The target is an SCP2 domain-containing protein from Agaricomycetes.

Target sequence: MSDIKVEGFKSSETLAALATVFEAYSEDQKKAQIKKTNGIFELRVKNAEGKEAIWTIDMKTTGSVYKGGAKSKPNVTILLSDDTFQQLADGKLDGQKAFMTGKLKTKGNMMFATKLDGVLKATKTKAKL

Starting minibinder: SARDDRRMRRLLDRSGREVRRSGNPRAIAYRVLPAFVRWIRRRRVKNADEIEEAVRRAIEEDDDMAEVIEFIMGFHELMVA

This is the structural model for those sequences.
């Protein structure tokens, strides 16, 4: 959980939680998730102060979350606000609808952005309800 | 119109079935694209150009055209809801 959290970004707490979930996976669970998702998501998040931070969710090679840009070519780069990210993570906003209304922008294959909702739900299944 | 929405949905449903048993599913997806683009433009969707590009890229780059048709169905469902 180390270096994922960034002051001023609510999304970084969600991403840290996701990292913890993936670290707890068995090798078989990791392989299944990689096969199911098969994508690298680069997230460029802007907070309310106008600062940007970057995280990567790698569900193609490593099954991990890390701070910083993707080490391999990502399937999609998603540009969104910290608040929009949290709405997606909370299930209050559909990723495809967010794209349609301009709340998120993409570079690469936008179809992978629709898979982000499912990936983020892993934090809710394991989260302290 | 509601008639146009239903006609588009029937095309998507049929195409989704067809790509699963076709030897050339990408060609089927490419034939859906112009009908879908005409439909979103008639609905005056604000981000029509970006949606068209997203769908075209998905058809060109992805291996599973059934998933691509479901992606297009997602836009249809959001627009008619």
């Amino acid at each position: 959980m180390s270096d994922i959290k960034v002051e001023g970004f609510k999304s970084s707490e969600t991403l840290a939680a996701l990292a913890t979930v993936f670290e707890a996976y068995s090798e078989d669970q990791k392989k299944a998730q990689i096969k199911k998702t098969n994508g690298i998501f680069e997230l460029r998040v802007k907070n309310a102060e106008g600062k940007e931070a970057i995280w990567t969710i790698d569900m193609k090679t490593t099954g991990s979350v890390y701070k910083g840009g993707a080490k391999s070519k990502p399937n999609v780069t998603i540009l969104l606000s910290d608040d929009t990210f949290q709405q997606l993570a909370d299930g209050k906003l559909d990723g495809q609808k967010a794209f349609m209304t301009g709340k998120l922008k993409t570079k690469g294959n936008m179809m992978f952005a629709t898979k982000l909702d499912g990936v983020l739900k892993a934090t809710k299944t394991k989260a302290k309800l | 119109s509601a008639r146009d929405d239903r006609r588009m949905r029937r095309l998507l449903d049929r195409s989704g079935r067809e790509v699963r048993r076709s030897g050339n599913p990408r060609a089927i997806a490419y034939r859906v694209l112009p009908a879908f683009v005409r439909w979103i433009r008639r609905r005056r969707v604000k981000n029509a150009d970006e949606i068209e590009e997203a769908v075209r890229r998905a058809i060109e780059e992805d291996d599973d055209m059934a998933e691509v048709i479901e992606f297009i169905m997602g836009f249809h469902e959001l627009m008619v809801a």

All structures and binding changes here are computed predictions, not lab measurements.

## Mutant 1: F71→H

Relative to the starting design, F71→H is predicted to strongly disfavor complex formation. F71, in binder helix 4, nestles among target Q96, M110, M111 and T114 and makes a backbone hydrogen bond to Q96. With histidine, no reliable binding arrangement emerges. A smaller, more polar ring probably suits this methionine-lined patch poorly, and F71 stays.

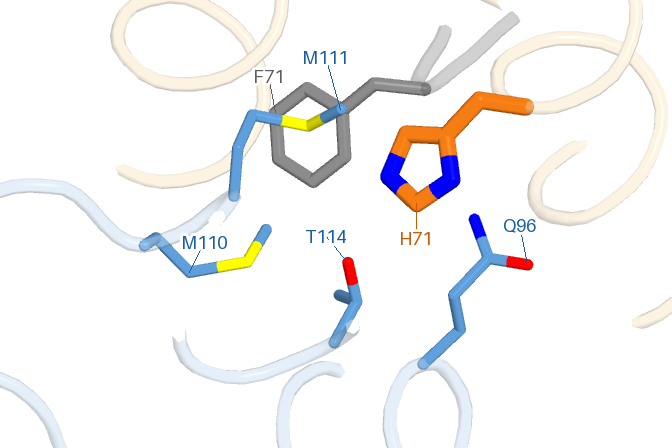
F71→H beside target Q96, M110, M111 and T114, with the old side chain gray, the new one orange and target residues blue. Throughout, dashed lines are the polar contacts of just the one model drawn; the description keeps to bonds found in a majority of the models.

## Mutant 2: E61→S

In the E61→S mutant, predicted recognition of the target is better. Either side chain at this helix 3 position only grazes target N109, but binder D63 gains a hydrogen bond to N109 and contact with target M111. The benefit may be indirect, with a short, neutral residue letting the acidic stretch around it settle. This becomes the working design.

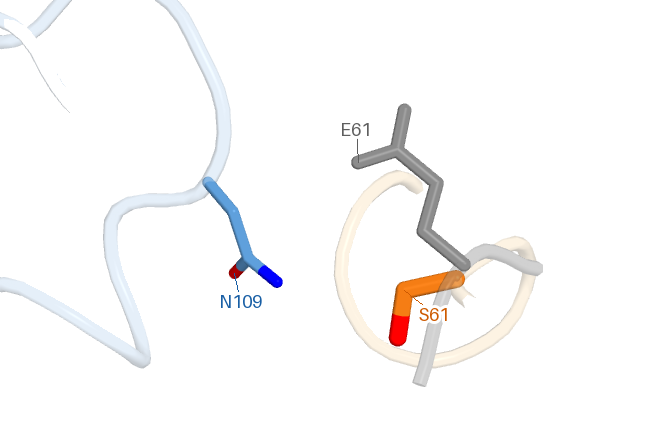
E61→S beside target N109.

## Mutant 3: R57→L

Against the target, the R57→L mutant is predicted to perform on par with the working design. Arginine and leucine alike just brush target G108 from helix 3, while binder N47 loses contact with target M100. The positive charge seems dispensable, but leucine offers no advantage and is not kept.

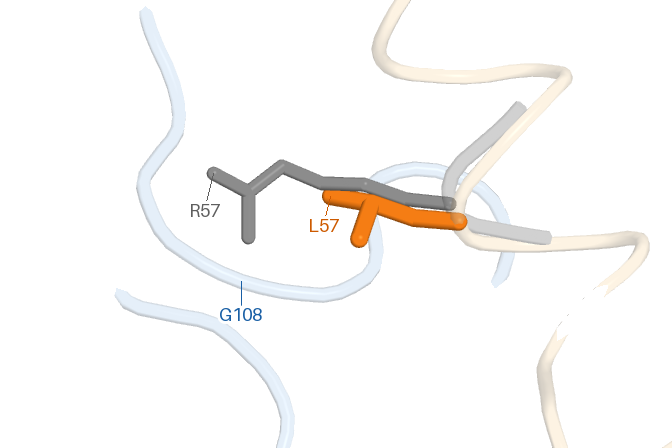
R57→L beside target G108.

## Mutant 4: E67→R

With E67→R, the complex is expected to form less readily. E67, in helix 4, lies at the fringe of target M111 and K115. Arginine rests against M111 but brings a positive charge close to K115, and repulsion is a likely cost. Binder R57 gains contact with target G108, while binder D63 loses both its interactions. E67 stays.

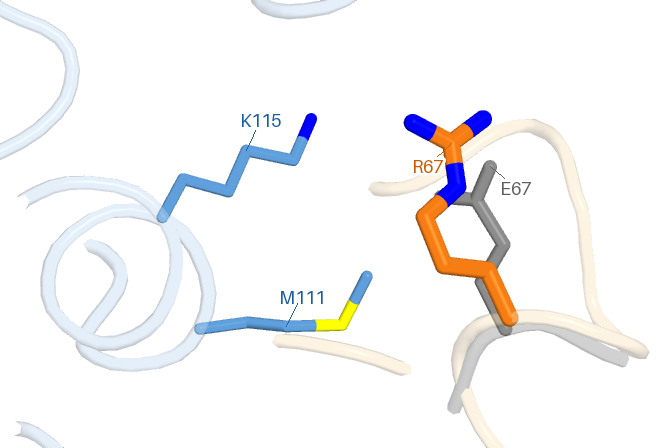
E67→R beside target M111 and K115.

## Mutant 5: A58→E

A58→E leaves the binder's predicted hold on the target far looser than the working design's. The alanine methyl, in helix 3, sits against target M111, and the glutamate mutant cannot be placed on the target with confidence. Both the extra length and the charge could be unwelcome in this nonpolar contact. The mutation is dropped.

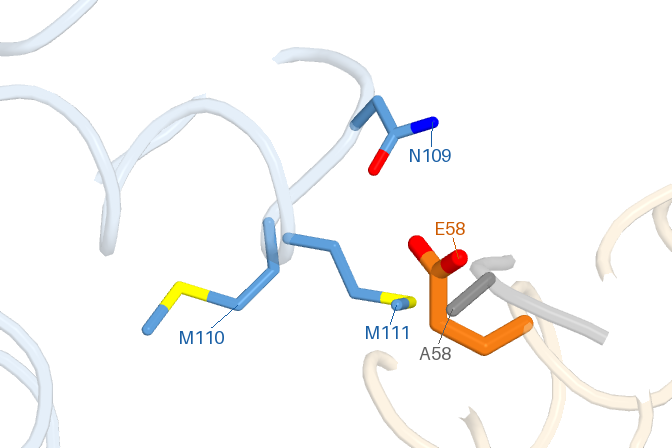
A58→E beside target N109, M110 and M111.

## Mutant 6: V68→Y

Relative to the working design, V68→Y is predicted to strongly disfavor complex formation. V68 meets target M111 from helix 4. Tyrosine, despite its size, hardly reaches that methionine, and binder N47 loses contact with target M100. The ring probably does not fit where the compact valine does and shifts the binder. V68 stays.

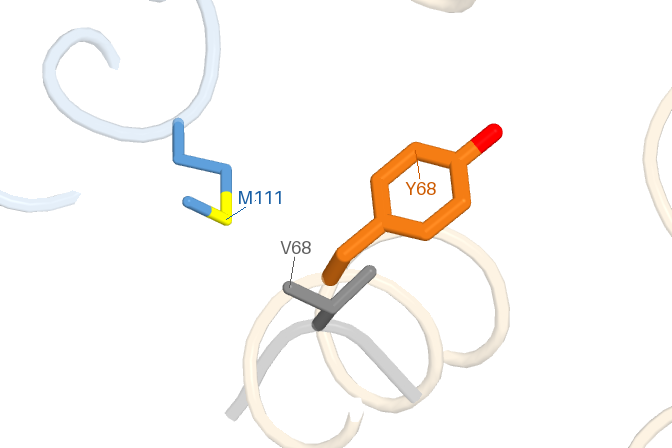
V68→Y beside target M111.

## Mutant 7: R57→V

In the R57→V mutant, modelled recognition of the target is better. Where arginine only skims target G108, valine lies against target N109. Leucine also removes the charge and brings no gain, so the short, branched shape of valine is the likelier explanation. V57 joins S61 in the working design.

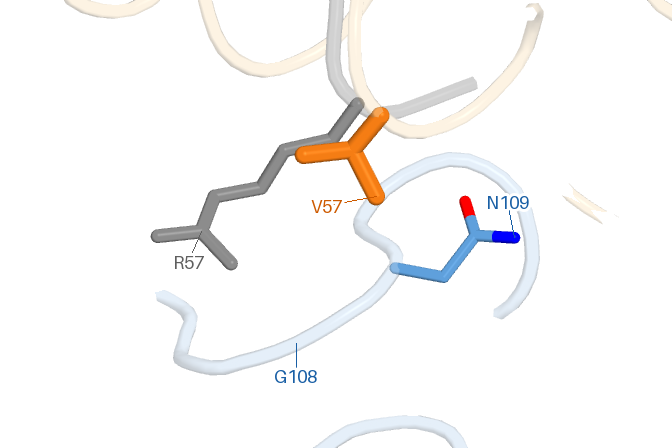
R57→V beside target G108 and N109.

## Mutant 8: F75→N

The F75→N mutant is predicted to perform far worse than the working design. F75, one helical turn beyond binder F71, covers target Q96, F99 and M100. With asparagine there is no dependable model of the complex. A small polar amide presumably cannot replace that broad hydrophobic surface, and F75 is retained.

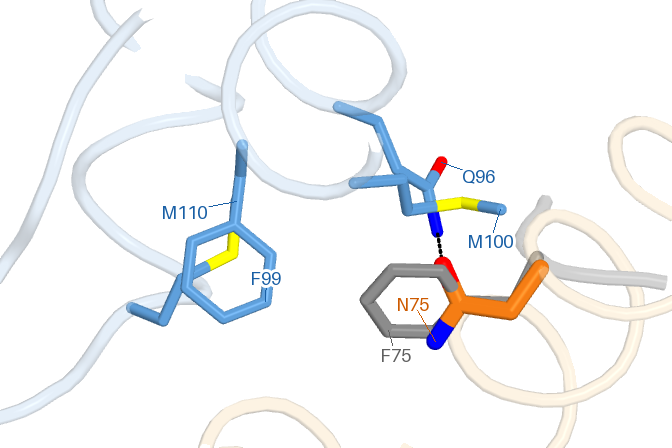
F75→N beside target Q96, F99, M100 and M110.

## Mutant 9: N47→F

With N47→F, the complex is expected to form about as readily as before. N47, in a binder loop, hydrogen bonds to the backbone of target F99 and M100 and leans on M100. Phenylalanine instead spreads over target M100, T101 and G102, and binder E67 gains a salt bridge to target K115. Gains and losses appear to cancel, and N47 stays.

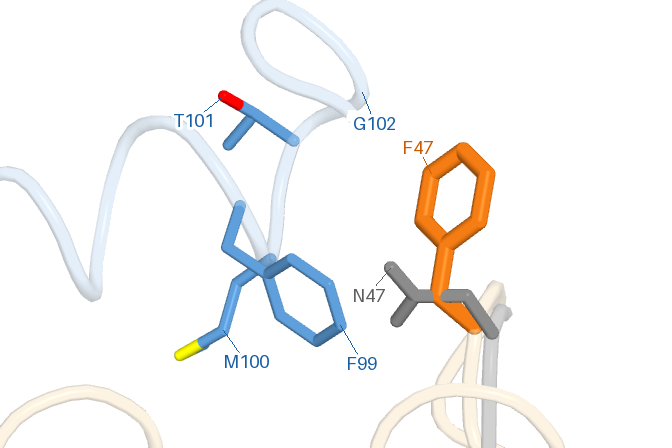
N47→F beside target F99, M100, T101 and G102.

## Mutant 10: A58→L

A58→L leaves the computed grip on the target far looser than the working design's. Leucine touches target M111 as alanine does, but binder V57 comes away from target N109. Since an uncharged residue fares badly here too, size looks like the problem, perhaps because it props helix 3 off the surface. A58 stays.

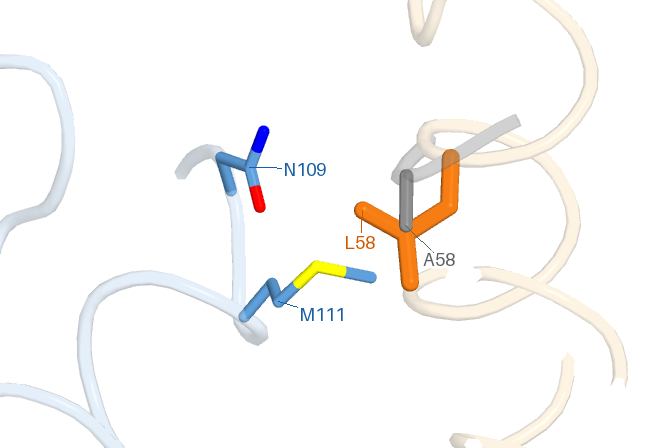
A58→L beside target N109 and M111.

## Mutant 11: F71→D

Relative to the working design, F71→D is predicted to weigh heavily against complex formation. The ring that spans target Q96, M110, M111 and T114 is gone, and no convincing bound arrangement remains. Together with the histidine result, this suggests that the site needs a large nonpolar group, whereas a carboxylate is costly to take out of water. F71 is kept.

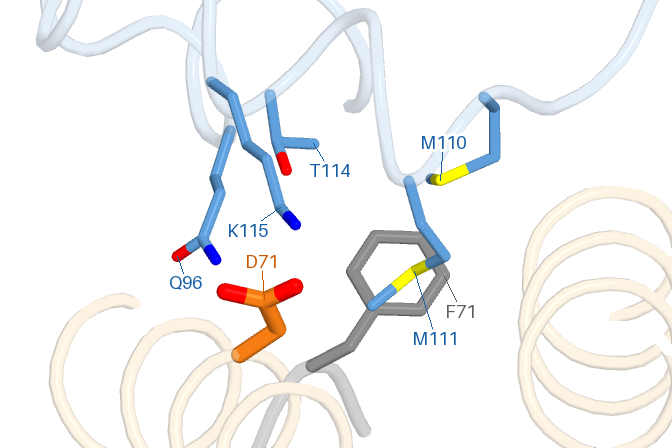
F71→D beside target Q96, M110, M111, T114 and K115.

## Mutant 12: F75→V

In the F75→V mutant, predicted recognition is far poorer. Without the ring lying across target Q96, F99 and M100, the binder's placement becomes uncertain. Valine is nonpolar, so hydrophobicity alone seems insufficient. Like asparagine, it lacks the reach and flat face of phenylalanine, and it is also a weak helix former. The mutation is discarded.

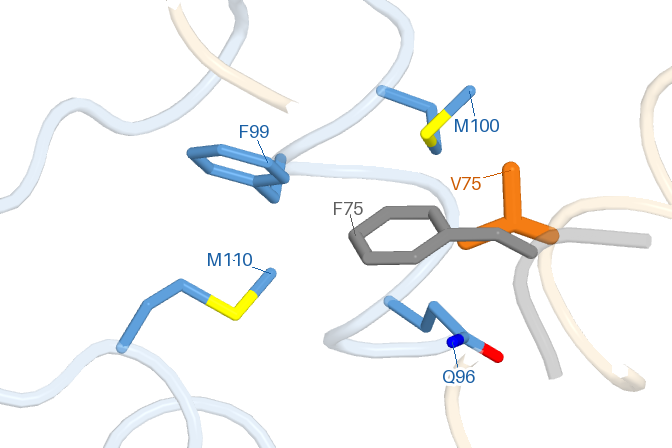
F75→V beside target Q96, F99, M100 and M110.

## Mutant 13: L78→Y

Against the target, the L78→Y mutant is predicted to perform worse than the working design. L78, near the end of helix 4, contacts target Q96, K97 and M100. Tyrosine keeps the last two but loses Q96, while binder I51 picks up contact with target M100. The rigid ring may follow this surface less closely than leucine, which stays.

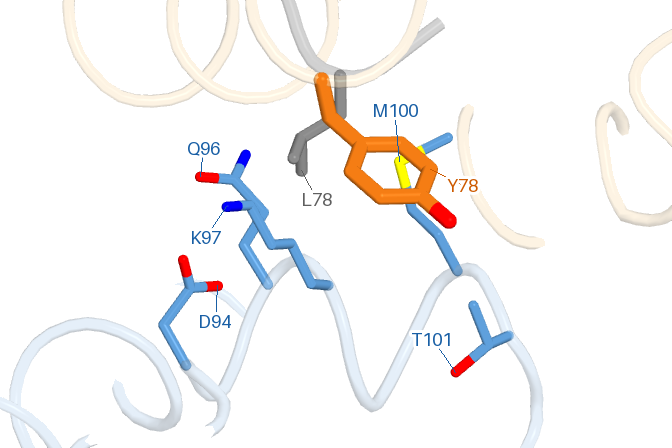
L78→Y beside target D94, Q96, K97, M100 and T101.

## Mutant 14: A58→F

A58→F leaves the modelled hold on the target far looser than the working design's. With a ring in place of the methyl that meets target M111, no trustworthy binding geometry is found. Charged, aliphatic and aromatic replacements all do badly here, which points to a lack of room. A58 remains.

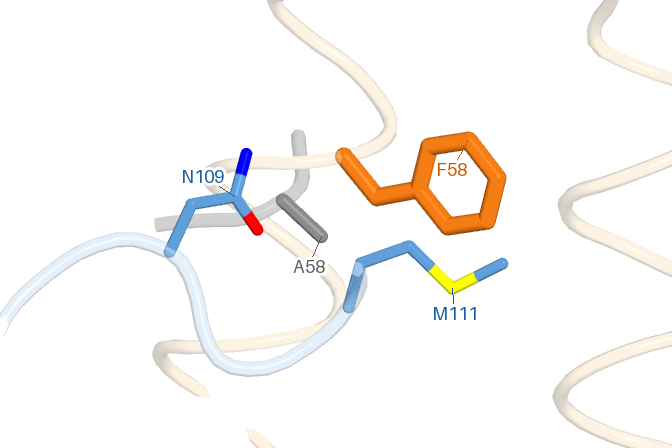
A58→F beside target N109 and M111.

## Mutant 15: D62→S

With D62→S, the complex is expected to form more readily. D62, in the loop after helix 3, has no lasting target contact, whereas serine hydrogen bonds to target N109. Binder S61 now bonds to N109 as well, and binder E67 settles against target M111, although binder D63 gives up its contacts with both. Two small hydroxyl side chains may suit the N109 amide better than the earlier arrangement. S62 enters the working design.

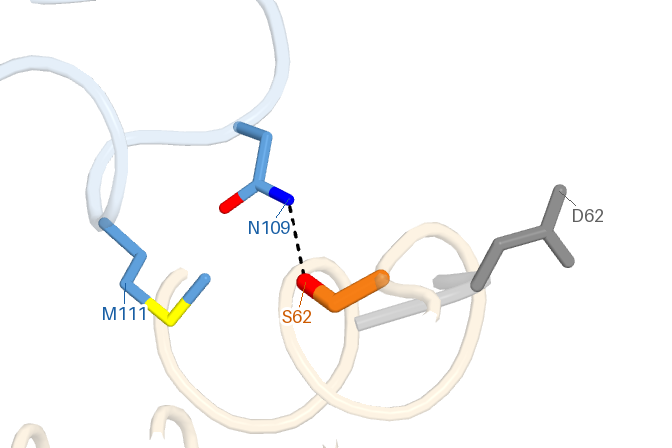
D62→S beside target N109 and M111.

## Mutant 16: V37→A

Relative to the working design, V37→A is predicted to leave complex formation essentially unaffected. Neither side chain at this helix 2 position keeps in contact with the target, which probably explains the indifference. The mutation is not carried forward.

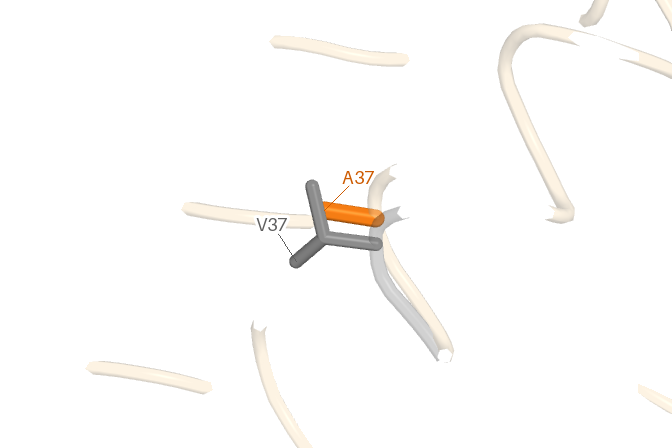
V37→A, with no target residue near enough to be drawn.

## The best design and what the target wants

The best design combines R57→V, E61→S and D62→S. It is predicted to bind far better than the starting design, with a confidently modelled interface.

Final sequence: SARDDRRMRRLLDRSGREVRRSGNPRAIAYRVLPAFVRWIRRRRVKNADEIEEAVRVAIESSDDMAEVIEFIMGFHELMVA

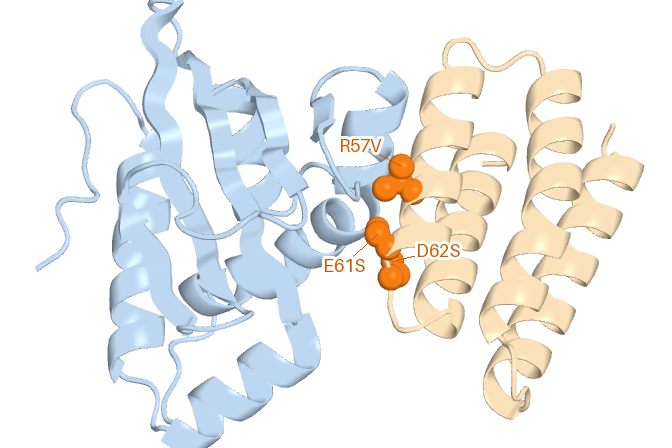
The whole final complex, with the target pale blue, the binder pale orange and the side chains changed by R57→V, E61→S and D62→S as orange spheres.

The predictions favor a hydrophobic face on binder helix 4, built around large nonpolar rings: F71 against target Q96, M110, M111 and T114, and F75 against target Q96, F99 and M100. Aliphatic V68 and L78 flank them, and helix 3 needs a very small residue, A58, opposite target M111. Binder A54 and M79 also touch target F99 and M100 respectively, though neither is tested here.

Around target N109, the predictions favor short side chains, with valine at binder position 57 for packing and serines at 61 and 62 for hydrogen bonds. Glutamate suits position 67, where it forms a salt bridge with target K115 in the final model. Position 47 accepts asparagine or phenylalanine.

The binder changes to avoid, going by these predictions, are smaller or polar residues at 71 and 75, added bulk at 58, tyrosine at 68 or 78, and a positive charge at 67.